# Reshaping a nanobody against a globin

The target is a globin from Alphaproteobacteria.

Target sequence: MDGALIEETFELAAELCEDLTPLVYARLFARHPDMEALFCMDPDQQVRGEMLSQVIRAMLDFVGNRQYGANLILSESMNHEGYGVSPAVFGTFFGVVAETLRDVLGQAWTPGIAGAWRELLEALEACVVDPTRS

Starting nanobody, numbered sequentially: QVQLQESGGGLVQAGGSLRLSCAASGIWDDVLFLAWYRQTPGKQRERIAIIYLGGNTKYVDSVKGRFTISRDDAKNTMYLQMNSLIPEDTAVYYCNLVNLPGFKFRRFWGRGTQVTVSS

The predicted pose of the binder on its target:
């Protein structure tokens, strides 16, 4: 996994988009409409924002090939289970983020970036299903 | 709220060295990348070096091999080591921090520090 290309993706997105939040949640709720109800008691969208920050942090810690990145993903999966979000649904957040970034980057989403994200998503998915894999 | 403070600028002879520092007060969490920009009068700011969370770096060609960006997360400080300085390096140098709390990009700038390279 080429962590530099993952980091470059976020750098490019920062130039092209001010706020990824509505894009990520629109795509997430289209896939999992039942999740929108979980946030009806989230008046300032604080849970929503904190959850997404934890997803980003998990991704970026993981690109450094760090052992605690896997532990962080497991910890955040368990925290989201407390909000009624299954581990399988939590795992789809990473794919939703990647697809959102692809749409934002458009022509800047090169084959190299696509390959790096495919490898990252595969590794992250393994950590959610089997936290002993890296 | 993040505040950035540059230091280490000044006057130096051509061929000399300077080390710029950028100390952050406040939020150092969720940093995506840190960068050094410079600006000469009448021109747009130019990003000359960037360091990502994972430690990877990039430089513009005009400073490659002469400048080194680094970070010390324990001190919430970024550095720019500038060697083999030439008069064309004279500029105001700005530090830049971008973070992504909750998928909303936030970009912060320092006030800048003057570097003057005399021939």
């Amino acid at each position: 996994m080429d962590g530099a290309l993952i980091e470059e993706t976020f750098e490019l997105a920062a130039e092209l988009c001010e706020d990824l939040t509505p894009l990520v949640y629109a795509r997430l709720f289209a896939r999992h409409p039942d999740m929108e109800a979980l946030f009806c008691m989230d008046p300032d969208q604080q849970v929503r924002g904190e959850m997404l920050s934890q997803v980003i942090r998990a991704m970026l810690d993981f690109v450094g090939n760090r052992q605690y990145g896997a532990n962080l993903i497991l910890s955040e999966s368990m925290n989201h289970e407390g909000y009624g979000v299954s581990p399988a649904v939590f795992g789809t957040f990473f794919g939703v983020v990647a697809e959102t970034l692809r749409d934002v980057l458009g022509q800047a989403w090169t084959p190299g970036i696509a390959g790096a994200w495919r490898e990252l998503l595969e590794a992250l998915e393994a950590c959610v299903v089997d936290p002993t894999r890296s | 709220q993040v505040q950035l403070q540059e230091s280490g600028g000044g006057l130096v002879q051509a061929g000399g060295s300077l080390r710029l520092s950028c100390a952050a007060s406040g939020i150092w969490d969720d940093v995506l990348f840190l960068a050094w920009y410079r600006q000469t009068p009448g021109k747009q700011r130019e990003r000359i070096a960037i360091i990502y969370l994972g430690g990877n770096t990039k430089y513009v060609d005009s400073v490659k091999g002469r400048f080194t960006i680094s970070r010390d997360d324990a001190k919430n400080t970024m550095y720019l080591q500038m060697n083999s300085l030439i008069p064309e390096d004279t500029a105001v140098y700005y530090c830049n921090l971008v973070n992504l709390p909750g998928f909303k990009f936030r970009r912060f700038w320092g006030r800048g520090t003057q570097v003057t390279v005399s021939s």

Every structure and effect on binding here comes from prediction, not from laboratory measurement.

## 1. Position 58

Our template, the best design so far, begins as the starting nanobody. With K to L at position 58, is binding stronger or weaker? Weaker, by prediction. This CDR2 lysine forms a salt bridge with target E8, whereas leucine only grazes A4 and E8. The acidic surface probably favors a positive charge.

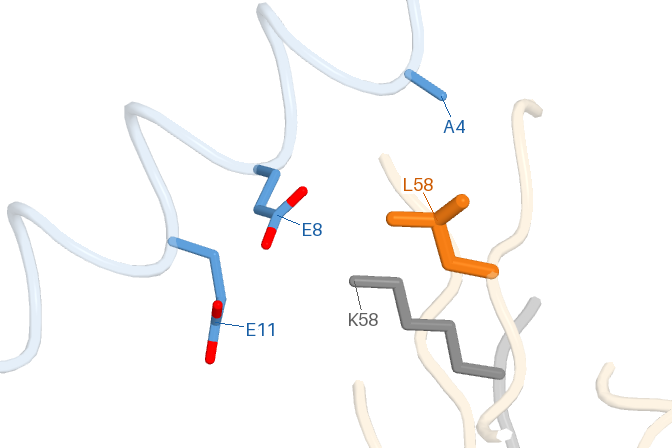
K to L at position 58 near target A4, E8 and E11, with the old side chain gray, the new orange and the target's residues blue. The close-ups each come from a single predicted structure, whose polar contacts are dashed; the text goes by what most predictions agree on, which may be fewer bonds.

## 2. Positions 54 and 107

Are G to A at position 54 and R to K at position 107 a good idea? Yes, predicted affinity rises. In CDR2, A54 keeps the backbone hydrogen bond to target E7, and binder L53 adds another. In CDR3, K107 trades a salt bridge with target E15 for packing on A14 and a hydrogen bond to its backbone. Neither replacement can take sole credit, and both enter the template.

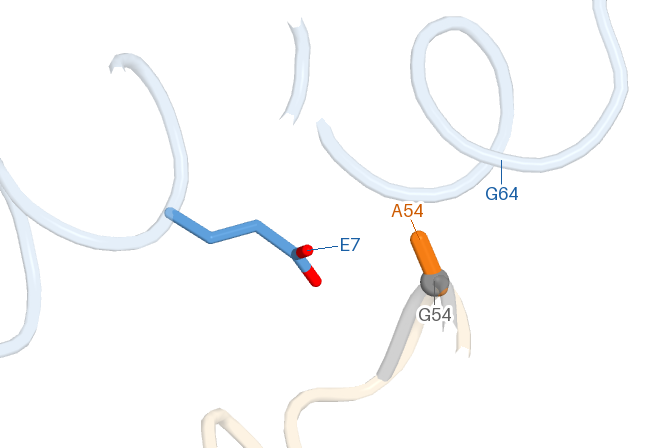
G to A at position 54 beside target E7 and G64.

## 3. Positions 104 and 105

What is the net effect of K to N at position 104 and F to I at position 105? A large predicted loss. N104 still rests against target D19, but I105 gives up the ring's contacts with target A13, C17 and E18, including a backbone hydrogen bond. Either replacement could be responsible, so the template stays.

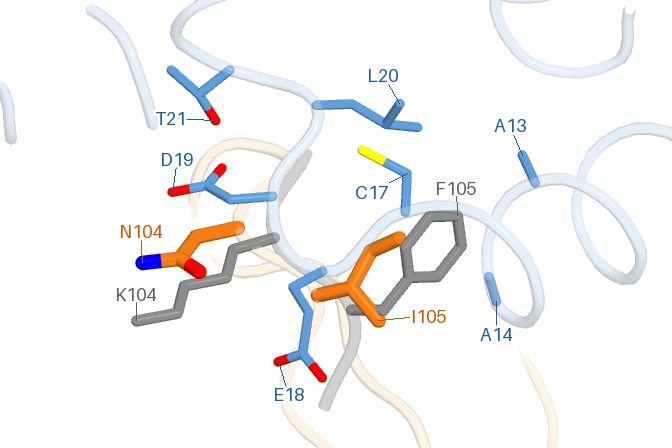
K to N at position 104 and F to I at position 105, around target A14, E18, D19 and L20.

## 4. Positions 103 and 105

Does the mutant with F to S at position 103 and F to N at position 105 outperform the template? No, they are predicted to perform alike. Both CDR3 rings lose their hydrophobic packing, S103 only brushes target S53, and the nanobody shifts. Binder R47 gains a salt bridge with target E15, but the contacts do not really explain the tie. The template stays.

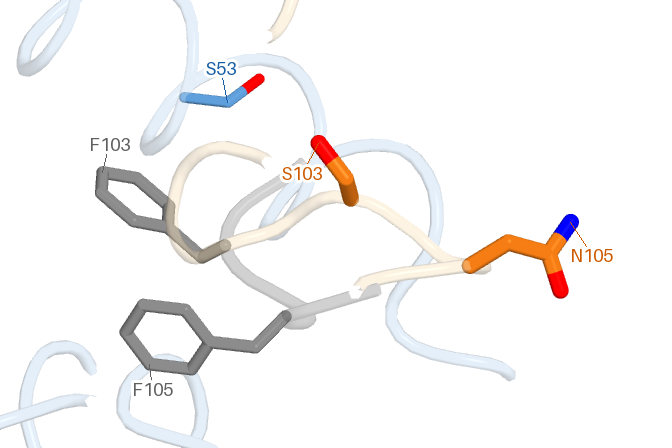
F to S at position 103 and F to N at position 105 near target S53, with the old binder laid onto the new pose.

## 5. Position 103

Is F to G at position 103 a gain, a loss or a wash? A predicted gain. Phenylalanine fills a pocket lined by target L20, T21, V24, L52, I56 and V97. Glycine abandons that packing but keeps the backbone hydrogen bond to L20, and both it and binder L100 gain backbone bonds to target S53. Removing the side chain may let the loop settle closer. This mutant becomes the template.

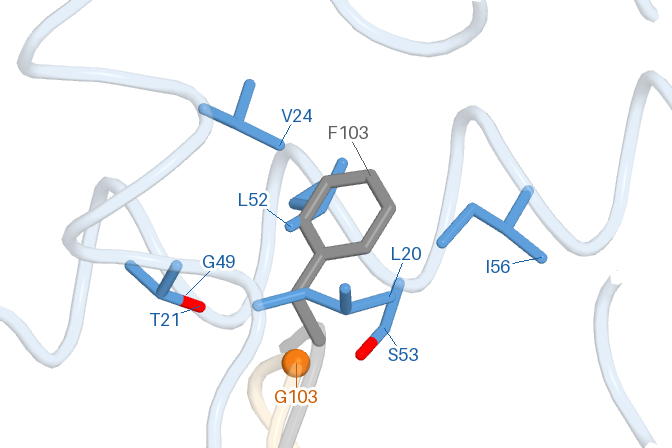
F to G at position 103 among target L20, T21, L52, S53 and I56.

## 6. Position 56

Does N to R at position 56 make binding stronger or weaker? Stronger, in the prediction. Asparagine touches target A4 and hydrogen-bonds to E7; arginine lies along G3, A4 and E7 and forms a salt bridge with E7. Its reach and charge seem to outweigh the loss of nearby backbone bonds to E7 and of binder K58's bridge to E8. R56 joins the template.

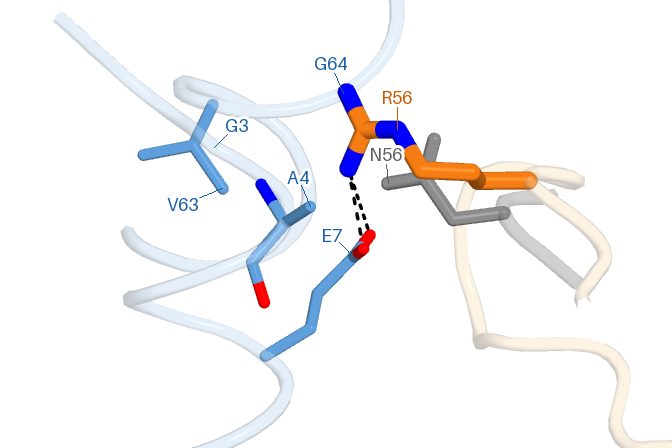
N to R at position 56 against target G3, A4 and E7.

## 7. Position 100

Is L to I at position 100 a good idea or a bad one? Neither, as predicted binding holds steady. Isoleucine loses leucine's packing on target L20 and I56 but keeps the backbone hydrogen bond to S53, suggesting that this packing is dispensable. We keep leucine.

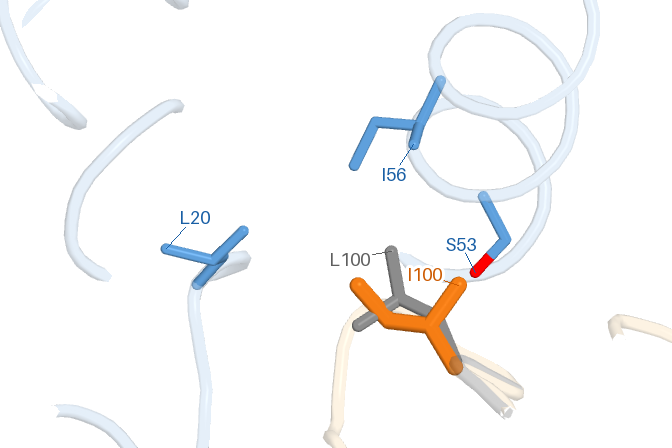
L to I at position 100 near target L20, S53 and I56.

## 8. Position 52

What does Y to W at position 52 do overall? Predicted binding falls. Both rings in this CDR2 position lie against target E7 and E11, and tryptophan also reaches F10. However, tyrosine's hydrogen bond to E11 disappears, which may account for the cost. Y52 stays.

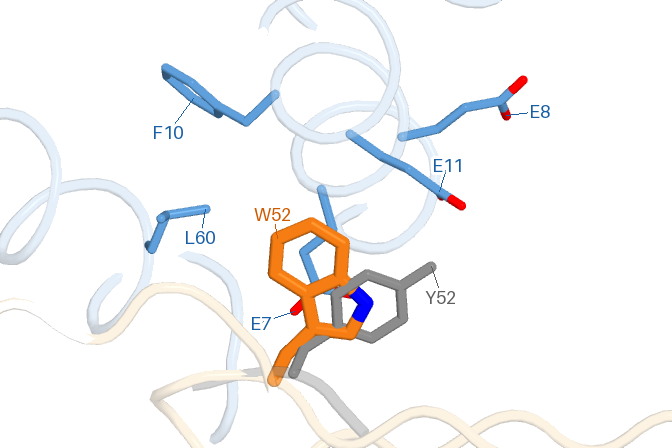
Y to W at position 52 beside target E7, F10 and E11.

## 9. Position 103

Does G to Y at position 103 beat the template? No, it is predicted to bind far more weakly. Tyrosine touches target G49 and makes a backbone hydrogen bond to T21, but forfeits glycine's bonds to L20, G49 and S53. The ring probably displaces the loop, and we keep glycine.

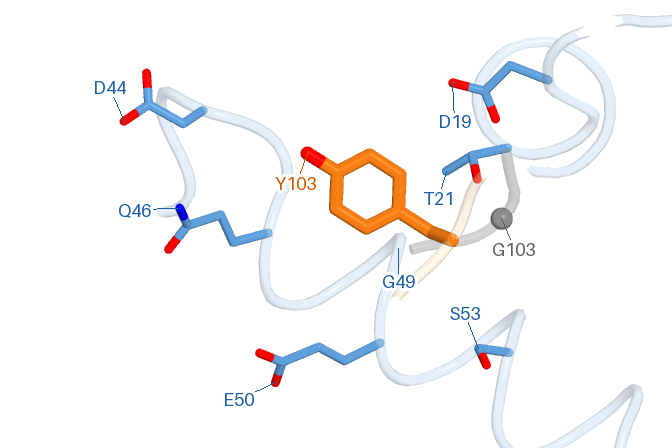
G to Y at position 103 near target T21, G49 and S53.

## 10. Positions 58 and 104

Take K to R at position 58 and K to R at position 104: gain, loss or wash? A predicted wash. K58, which now pairs with target E11, gives way to an arginine only loosely near E8 and E11. R104 touches target E18 as well as D19. Preserving both positive charges may be enough. The template is unchanged.

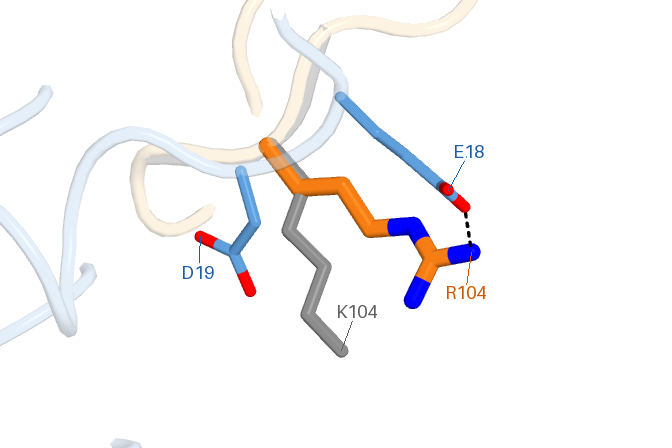
K to R at position 104 beside target E18 and D19.

## 11. Positions 52 and 100

With Y to W at position 52 and L to Y at position 100, is binding stronger or weaker? About equal, by prediction. W52 again lacks the hydrogen bond to target E11. Y100 loses its backbone bond to target S53 but spreads across S53, I56, R57 and L60. Since W52 alone scores worse, Y100 plausibly compensates. Neither is kept.

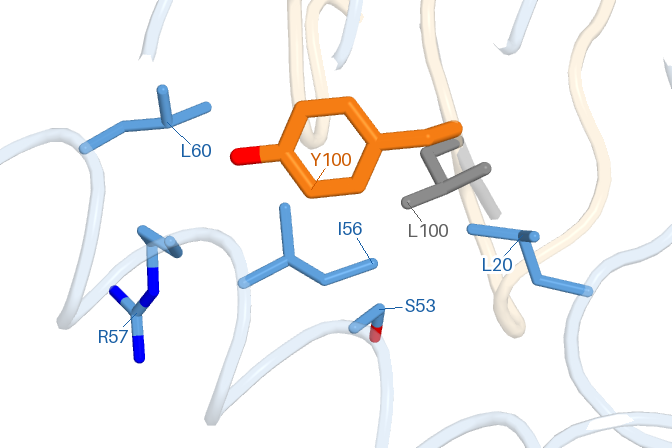
L to Y at position 100 against target S53, I56, R57 and L60.

## 12. Positions 32 and 33

Are L to F at position 32 and F to R at position 33, both in CDR1, a good idea? No, predicted binding drops. Where leucine hardly reaches the target, F32 contacts F10, E11 and L60, and R33 adds a salt bridge to the old packing on E11. Binder I50 and L100 lose some packing, but the contacts give no clear explanation. The template stands.

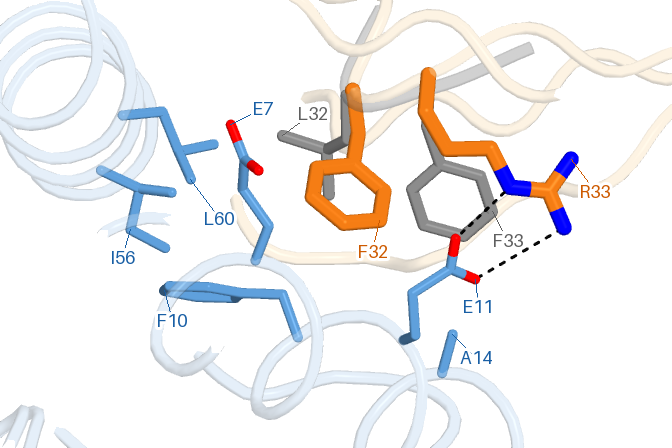
L to F at position 32 and F to R at position 33, near target F10, E11 and L60.

## 13. Position 103

What is the net effect of G to M at position 103? A large loss in predicted binding. Methionine refills the pocket that phenylalanine occupied and keeps the backbone bond to target L20. Yet its backbone bonds to target G49 and S53 vanish, as does binder L100's to S53. Filling the pocket apparently cannot repay this, so glycine remains.

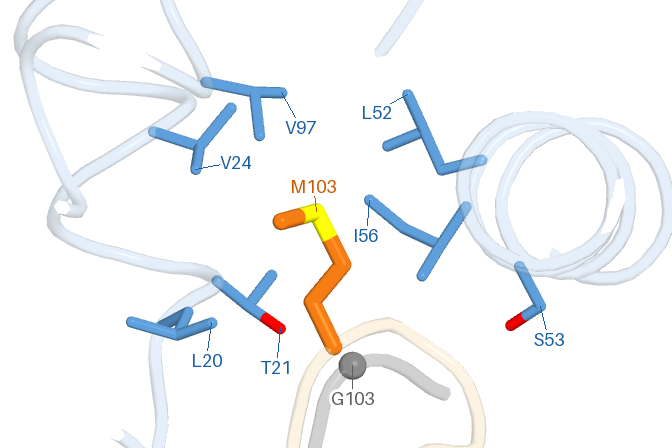
G to M at position 103 among target L20, V24, L52, I56 and V97.

## 14. Positions 102 and 105

Does the mutant with G to S at position 102 and F to E at position 105 outperform the template? No, it is predicted to underperform. S102 loses glycine's backbone bonds to target T21 and S53, E105 makes no lasting contact, and the nanobody shifts. Repulsion from target E18 may contribute, though the replacements cannot be separated. Both are dropped.

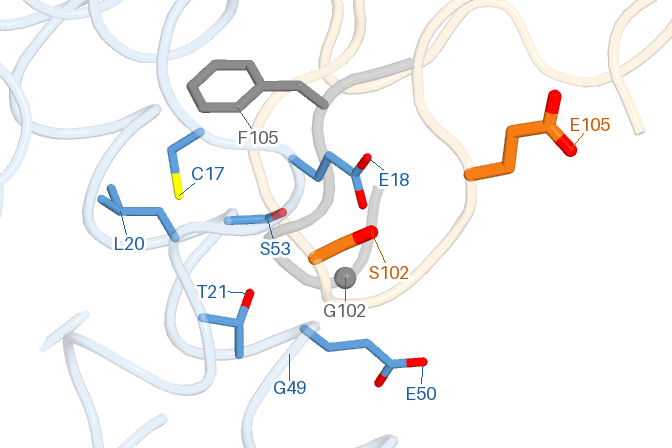
G to S at position 102 and F to E at position 105, near target E18, L20, T21 and S53.

## 15. Position 53

How about L to K at position 53: gain, loss or wash? A wash, in the prediction. This CDR2 leucine leans on target R57 and L60, while lysine finds no stable partner. That packing seems to matter little. L53 is retained.

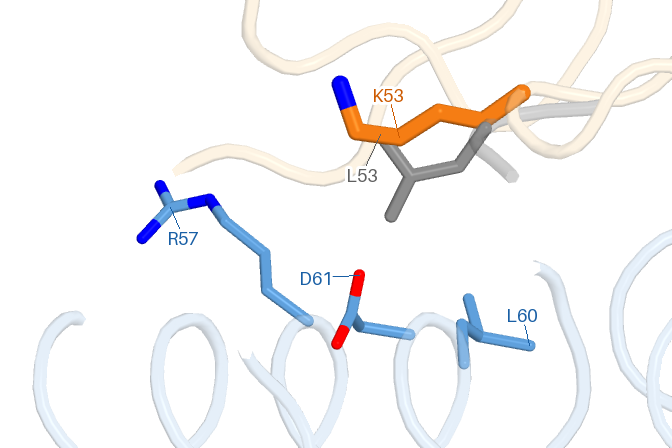
L to K at position 53 near target R57, L60 and D61.

## 16. Position 56

Is binding stronger or weaker after R to L at position 56? It is predicted to be weaker. Leucine touches only target A4, losing G3 and the salt bridge with E7. Like the asparagine comparison, this suggests that a long, positive side chain suits the site. R56 stays.

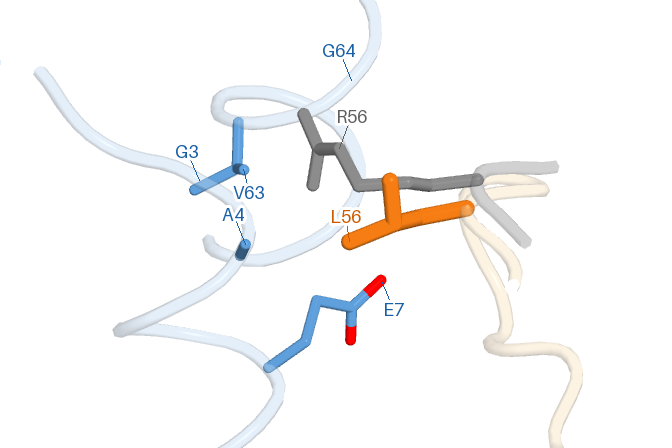
R to L at position 56 beside target G3, A4 and E7.

## 17. Positions 102 and 105

Are G to Q at position 102 and F to W at position 105 a good idea? No, predicted affinity falls. Both keep their backbone bonds; Q102 adds contacts with target Q46 and G49, and W105 with F10 and C17. Binder L100 leaves target L20, but the contacts do not readily explain the decline. The template holds.

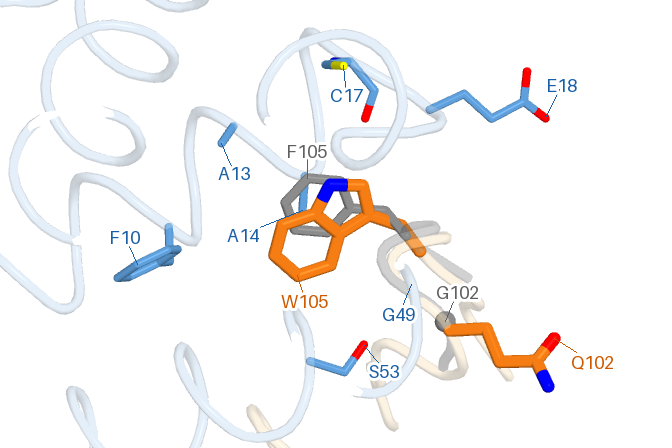
G to Q at position 102 and F to W at position 105, around target F10, C17, E18, G49 and S53.

## 18. Position 103

What comes of G to L at position 103? A net loss in predicted binding. Leucine nestles against target L20, T21, L52 and I56, but the backbone bonds to G49 and S53 go, along with binder L100's to S53. Bulk again appears to hold the loop away, and glycine stays.

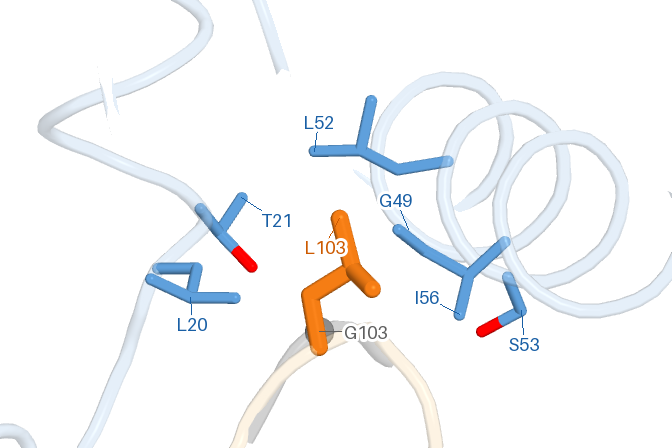
G to L at position 103 among target L20, T21, L52 and I56.

## What this target wants

The best design is the mutant from trial 6, carrying A54, R56, G103 and K107. It has a confidently modelled interface and is predicted to bind far better than the start.

Final sequence: QVQLQESGGGLVQAGGSLRLSCAASGIWDDVLFLAWYRQTPGKQRERIAIIYLAGRTKYVDSVKGRFTISRDDAKNTMYLQMNSLIPEDTAVYYCNLVNLPGGKFRKFWGRGTQVTVSS

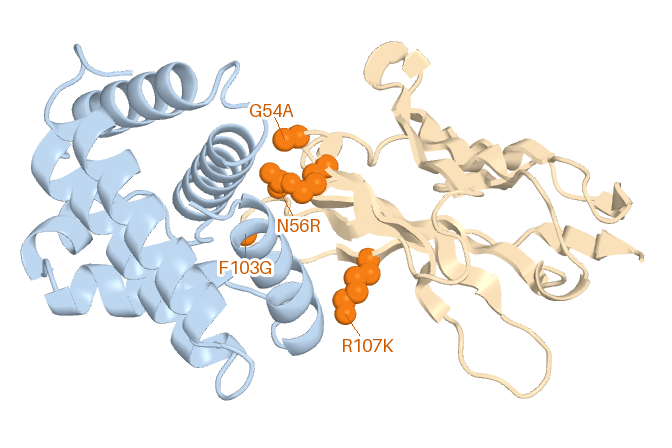
The final complex, target pale blue and binder pale orange, with side chains that differ from the start as orange spheres.

Along the target's acidic helix, the predictions favor positive or hydrogen-bonding partners: binder R56 for E7, and Y52 and K58 for E11. Binder R47 and K107 add salt bridges to E11 and E15. Leucine at 56 or 58 is disfavored, as is tryptophan alone at 52.

In CDR3, they favor glycine at 103, with the backbone of binder L100, G102 and G103 bonding to target L20, T21, G49 and S53. Bulky side chains at 103 are best avoided, even when they fill the hydrophobic pocket. G102 and F105, whose ring covers target A13, A14 and L20, are the safer choices, though neither is replaced alone. Positions 53 and 100 look more tolerant. Throughout, extra contacts are no guarantee of better predicted binding.